The target is a DUF3127 domain-containing protein from Prolixibacteraceae.

Target sequence: MSLEIKGKISQVLAVASGVSKAGKEWKKQEFVIETDDQFPRQVCFTLFNDKISLLEGLNSGEDVNVSFSVESREFNGRWYHNINAWRIDRLAPETPQDLPPEFTPDDIPPAPTDQDDLPF

Starting minibinder sequence: SNYYFSENIFYNAYFEIEEMVEKGESKEEIIDAIDIFFDMYEKSGLELEELIDRLKRLKKKLQQ

The predicted pose of the binder on its target:
Amino acid sequence: MSLEIKGKISQVLAVASGVSKAGKEWKKQEFVIETDDQFPRQVCFTLFNDKISLLEGLNSGEDVNVSFSVESREFNGRWYHNINAWRIDRLAPETPQDLPPEFTPDDIPPAPTDQDDLPF
Amino acid sequence: SNYYFSENIFYNAYFEIEEMVEKGESKEEIIDAIDIFFDMYEKSGLELEELIDRLKRLKKKLQQ
């Protein structure tokens, strides 16, 4: 079973790179999405070396499905969580663009409240 | 220097190096990774003394 999450790219951070004396190079880059659900959250992913190319042609605001793995390691009593992206699929233009431009978010029925008669 | 990335990248890289050791990668490969880490670190403007100290000790051990 693969781990996948849909969201909108909110940040693309700088590439960190280093080179050994032998000429070997590591590149790492982080990017952040805001998840596509009722309570959006931010998820920061890491890309390593050739996986950085997964961001080619993608910018902030793009709707994506990110395939990733998670590994955690303890260091000095703290847990660090590596969220490593290995695939990024660009999604079709988001559904709100399929709505007539004359509608605003207020014209789209809000998500139904789970109760019509909410008490104070 | 470039300040647009987090400490998380360096913990991620440090754990990659630990994994190389666990897998029994060659001394040359591990030393190269440590040197890459140091080069990335020098450019970062961050202060991660514990990670650096651990990698310095590992590098010295591998060079013996």

All structures and binding effects described here come from prediction, not measurement.

How does the binder fare with E to W at position 16, I to Y at position 17 and E to F at position 50?

It is predicted to fare far worse than the start, which remains the working design. Binder E16 and I17 originally rest against target W26, and binder E50 against target F75. Larger rings may crowd these sites, but the variant has no reliable pose to confirm it.

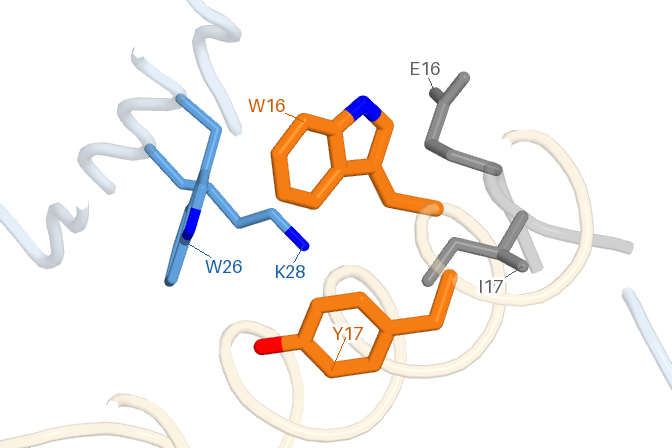
E to W at position 16 and I to Y at position 17 beside target W26 and K28, with old side chains gray, new ones orange and target residues blue. Throughout, dashed lines are the polar contacts of just the one model drawn; the description keeps to bonds found in a majority of the models.

Would I to D at position 36 and E to D at position 50 give a better binder?

No, a much worse one is expected, with no dependable placement. Binder I36 lies across target G18 to S20 and K24 to W26, where burying a charge is probably costly.

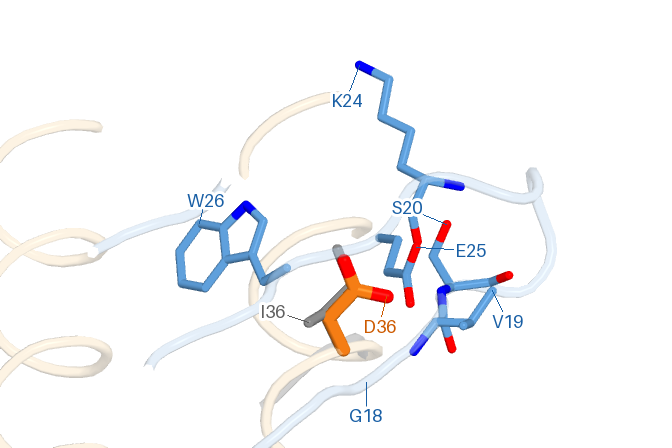
I to D at position 36, laid onto the earlier pose, near target G18 to S20 and K24 to W26.

True or false: N to Q at position 8, I to F at position 9 and I to D at position 36 loosen binding.

True, predicted binding falls sharply. In the working design, binder N8 hydrogen-bonds to target E30, while binder I9 touches target A16, K28 and E30. The variant's pose is uncertain; its recurring aspartate is a suspect, though not an isolated one.

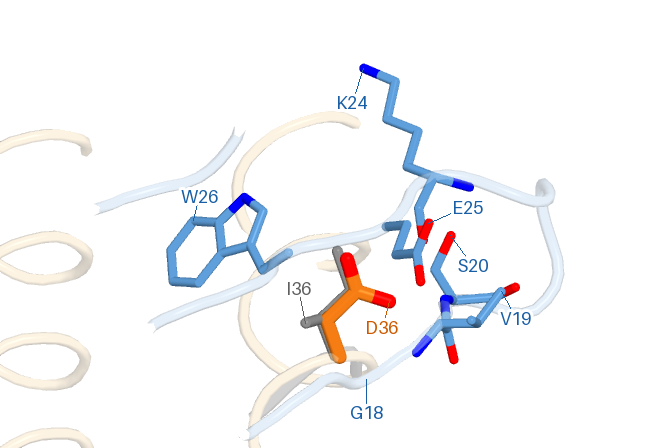
I to D at position 36, overlaid on the earlier pose, with target V19, S20 and W26.

Does the binder hold more tightly with N to S at position 12, E to K at position 19 and I to V at position 36?

Yes, modelled binding is tighter, and this becomes the working design. Binder K19 replaces a like-charge pairing with a salt bridge to target E71, plausibly helping, and touches target R73. Binder S12 keeps a hydrogen bond to target K28 but gives up N82 and N84, while binder V36 retains most of isoleucine's contacts. Binder Y11 also gains a hydrogen bond to target Y80. No single mutation can take the credit.

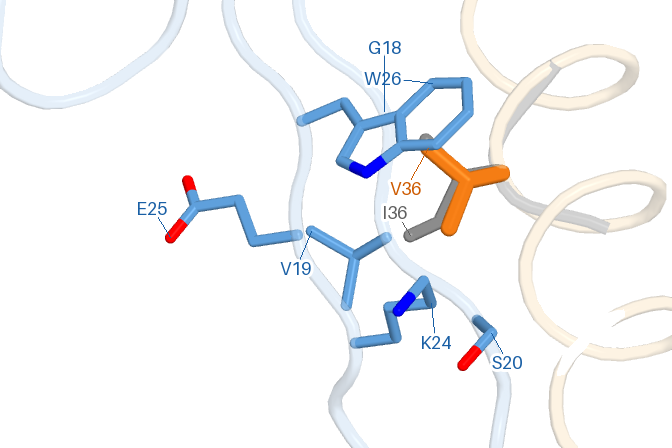
I to V at position 36 against target G18 to S20 and K24 to W26.

Frankly, are S to E at position 12 and E to M at position 16 bad news for binding?

No, the prediction is about neutral, so the working design stays. Binder E12 forms a salt bridge with target K28, and binder M16 keeps glutamate's packing against target W26 and F48. Lost hydrogen bonds from binder N8 and Y11 may offset any gain.

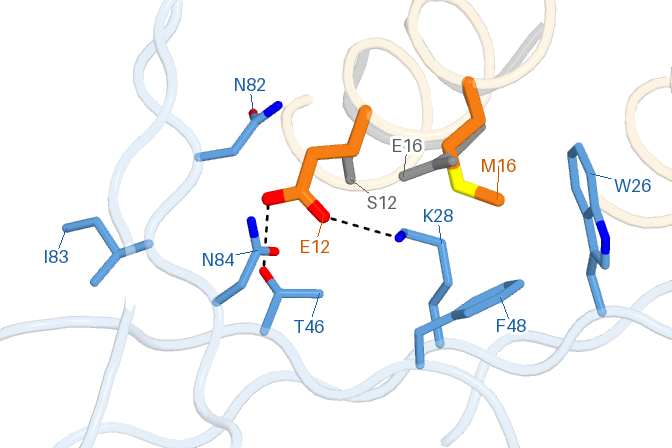
S to E at position 12 and E to M at position 16 among target W26, K28, T46, F48 and N82.

How does a step with E to R at position 16, D to E at position 39 and L to M at position 51 compare?

It fares far worse in the model, and no trustworthy pose emerges. Arginine might be repelled by nearby target K28. The other mutations could disturb binder D39's hydrogen bond to the target V19 backbone and binder L51's packing against target F75.

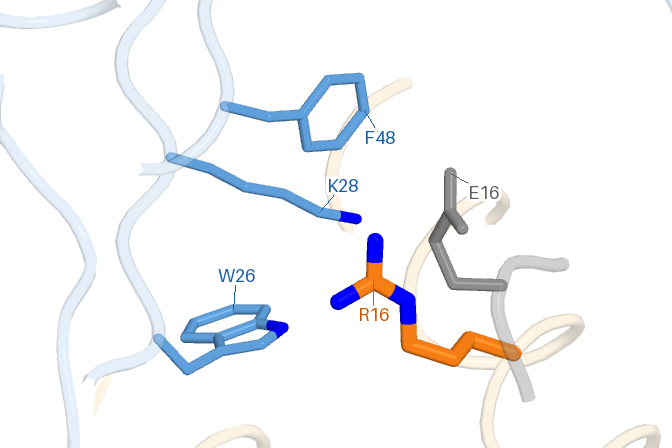
E to R at position 16 near target W26, K28 and F48.

Would ordering E to Q at position 16 with I to M at position 17 get me a better binder?

No, the predicted binder is much worse. Both new residues still meet target W26, and binder Q16 still reaches target F48. Binder Y11 loses its hydrogen bond and binder K19 its contact with target R73, but these small changes hardly explain so large a drop.

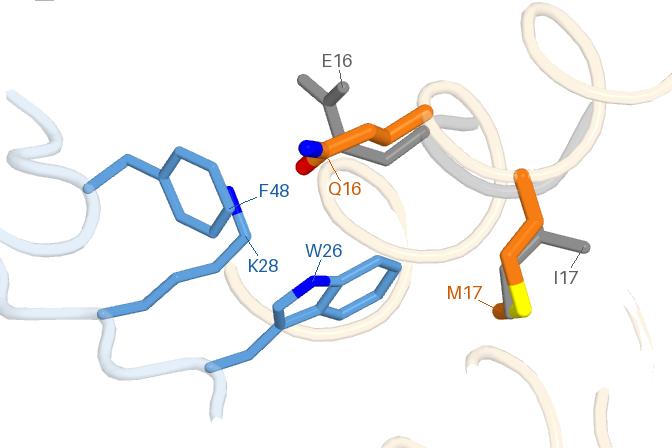
E to Q at position 16 and I to M at position 17 with target W26, K28 and F48.

True or false: I to S at position 9, E to K at position 22 and E to K at position 29 weaken binding.

True, computed binding is far weaker, with the pose unresolved. Binder E22 and E29 form salt bridges with target R73 and K24 respectively, so lysines likely turn attraction into repulsion. Serine also offers less surface than binder I9 to target K28 and E30.

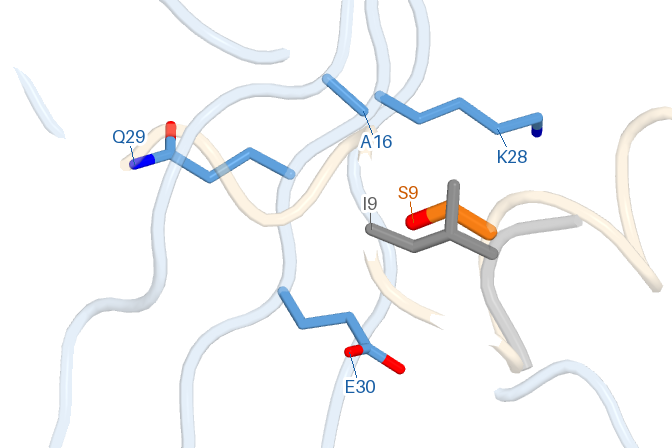
I to S at position 9, laid onto the earlier pose, beside target A16 and K28 to E30.

Do Y to M at position 11 and I to S at position 17 tighten binding?

No, it is expected to be much looser. Binder Y11 sits against target F75 and Y80, hydrogen-bonding to the latter, and binder I17 meets target W26. Losing the ring and shrinking the isoleucine may weaken both patches, although the variant cannot be placed reliably.

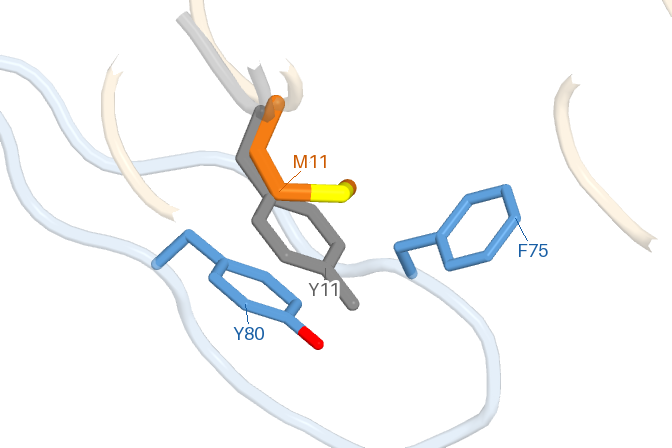
Y to M at position 11 beside target F75 and Y80.

Are Y to W at position 4, D to S at position 32 and D to L at position 35 bad news?

Yes, predicted binding suffers greatly. Beforehand, binder Y4 pairs its backbone with target A14, binder D32 touches target K24 and binder D35 grazes target S20. Without a credible new pose, these contacts leave the cause unclear.

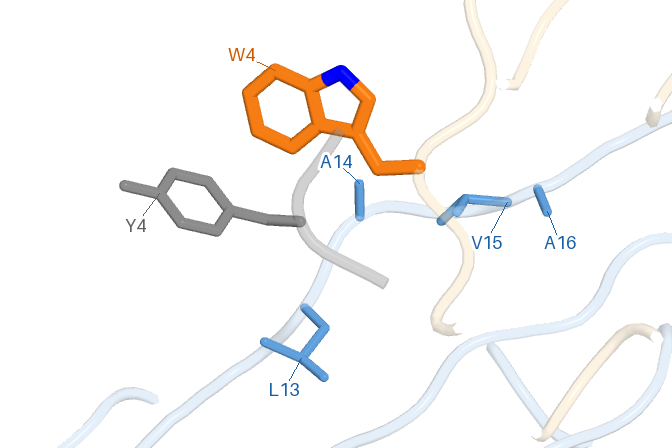
Y to W at position 4, overlaid on the earlier pose, along target L13 to A16.

How does the design fare with Y to V at position 11 and M to F at position 40?

It fares far worse by prediction, with no settled pose. Valine cannot supply binder Y11's ring or hydrogen bond. Binder M40 fits against target A16, S17 and W26, where a rigid ring may adapt less well than flexible methionine.

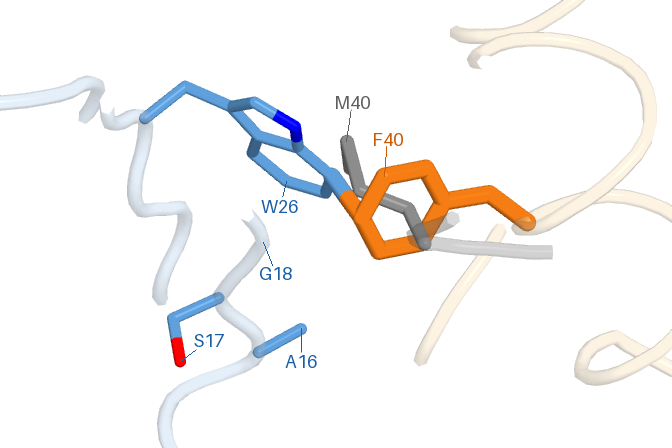
M to F at position 40 near target A16, S17, G18 and W26.

Would F to S at position 15, K to L at position 19 and M to F at position 40 make a better binder?

No, the modelled binder is much worse and its placement doubtful. This step removes binder F15's ring from target R73, F75 and Y80, along with the charge that pairs with target E71. Either loss could matter, as could replacing the methionine.

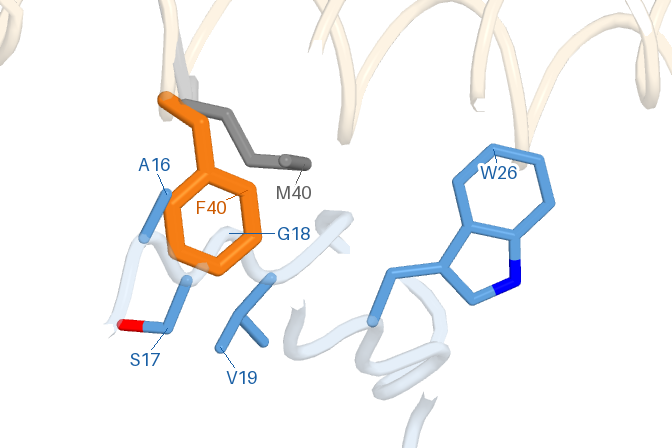
M to F at position 40, laid onto the earlier pose, with target A16 to V19 and W26.

True or false: the binder holds less tightly with V to I at position 36 and K to E at position 43.

True, and the predicted loss is large. Although bigger, binder I36 loses valine's contacts with target G18 and V19. Binder K43 only brushes target S17 and G18, and its replacement makes no lasting contact. Isoleucine fits in the starting design, so blaming its size alone would be unsafe.

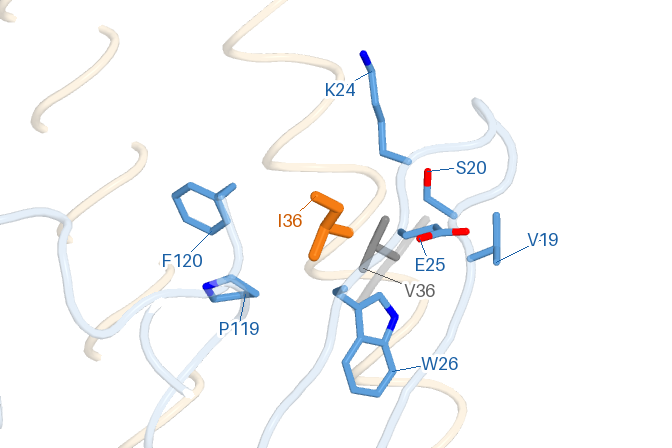
V to I at position 36 among target V19, S20, K24, E25 and W26.

Is binding tighter with F to H at position 15 and E to N at position 29?

No, it is computed to be far weaker, with no convincing pose. Histidine is more polar than binder F15 and may suit target F75 and Y80 less well. Neutral asparagine cannot keep binder E29's salt bridge to target K24.

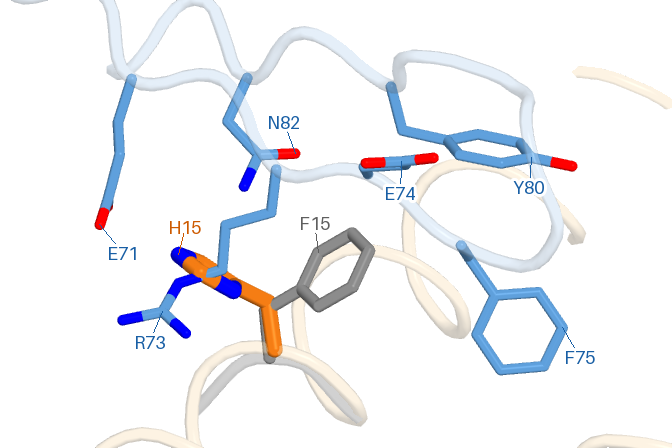
F to H at position 15, overlaid on the earlier pose, near target R73, F75 and Y80.

Honestly, do K to E at position 19 and M to F at position 40 hurt?

Yes, predicted binding suffers badly. Binder E19 loses the salt bridge to target E71. Binder F40 keeps methionine's partners, but binder E16 and M20 leave target W26. New contacts with target S20, K21 and K28 apparently do not compensate.

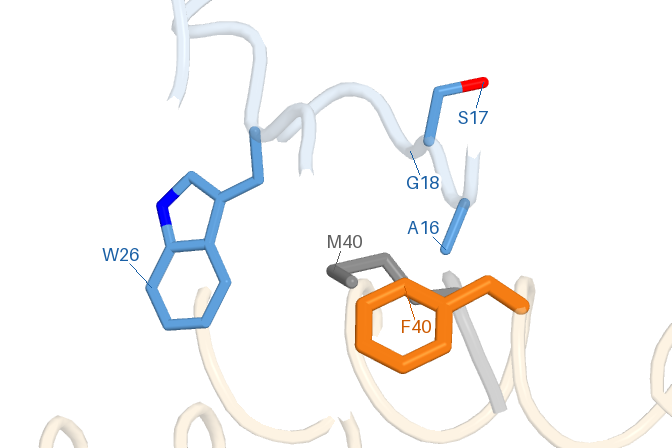
M to F at position 40 beside target A16 to G18 and W26.

How do K to R at position 19 and A to G at position 33 fare against the working design?

They are predicted to fare better, and both are carried forward. Binder R19 keeps the salt bridge to target E71, despite lying near positive target R73. Binder G33 only skims target K24 and W26, which alanine touched. Meanwhile binder E16 gains a salt bridge to target K28, and binder I9 reaches target Q29. Removing a methyl group may let the helices settle differently, but the two mutations' effects cannot be separated.

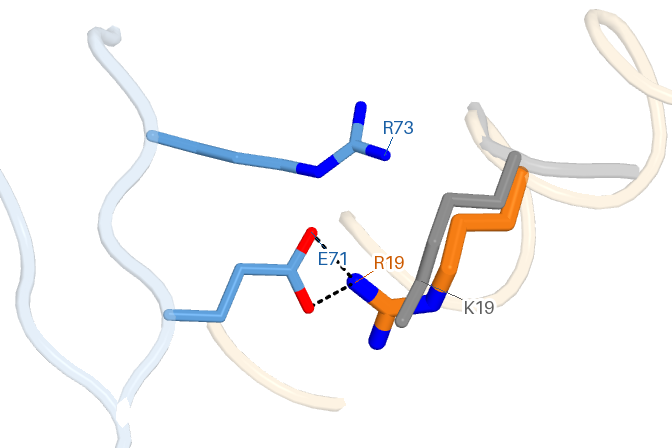
K to R at position 19 with target E71 and R73.

Would G to L at position 33 and M to F at position 40 improve on that binder?

No, a far worse one is expected. Binder L33 now meets target W26, but binder E16 and I17 lose that ring, and binder F40 lacks methionine's contact with target G18. The added bulk may push the first helix away.

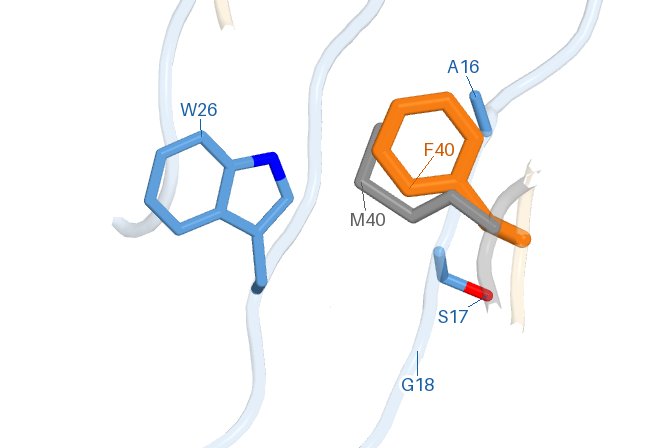
M to F at position 40 against target A16, S17, G18 and W26.

True or false: Y to F at position 3, N to G at position 8 and M to F at position 40 reduce binding.

True, modelled binding drops steeply. Binder position 3 loses its hold on target L13, position 8 its hydrogen bond to target E30, and position 40 its contacts with target G18 and W26. Each loss may contribute.

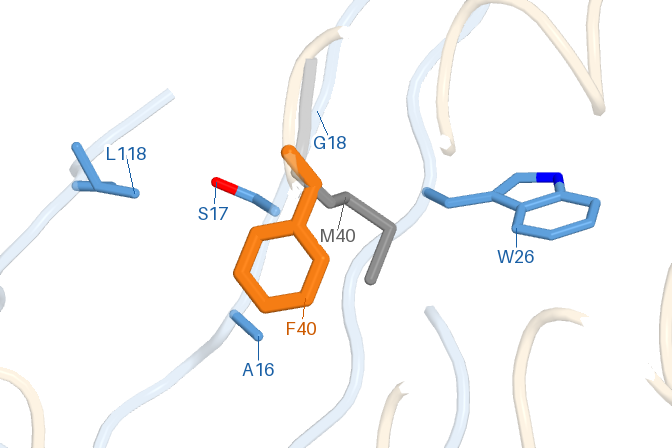
M to F at position 40 with target A16 to G18, W26 and L118.

Which design comes out best overall?

The predictions favor the one carrying N to S at position 12, E to R at position 19, A to G at position 33 and I to V at position 36.

Final sequence: SNYYFSENIFYSAYFEIERMVEKGESKEEIIDGIDVFFDMYEKSGLELEELIDRLKRLKKKLQQ

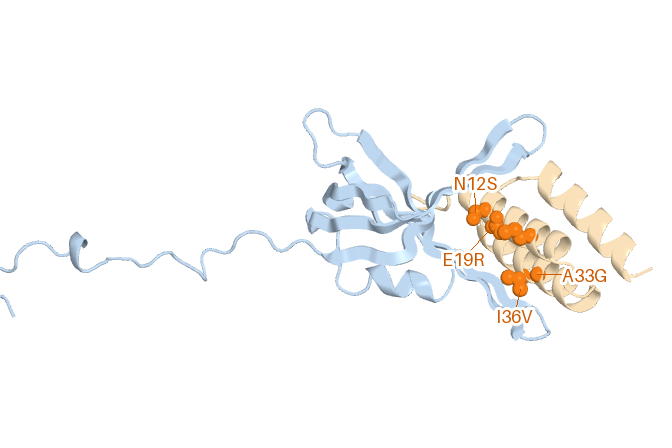
The final complex, with the target pale blue, the binder pale orange and side chains that differ from the start as orange spheres.

What does this target want from a binder?

The predictions favor nonpolar cover for two aromatic patches. Target W26 is met by binder A13, I17, M20, V36 and M40, with tiny G33 nearby. Target F75 and Y80 take the rings of binder Y11 and F15, with binder Y14 and L51 adding cover on F75.

Around these patches, they favor complementary charges: lysine or arginine at binder position 19 for target E71, and glutamates at binder positions 18 and 22 for target R73, 29 for target K24 and 16 for target K28. Methionine at 16 is tolerated alongside glutamate at 12. Small polar side chains supply hydrogen bonds, from binder S6 and N8 to target E30, binder S12 to target K28 and binder D39 to the target V19 backbone.

They disfavor designs with aspartate at binder position 36, phenylalanine at 40, replacements for Y11, F15 or I17, or reversed charges in the salt bridges. Every step combines mutations, so these preferences for individual positions remain inferences.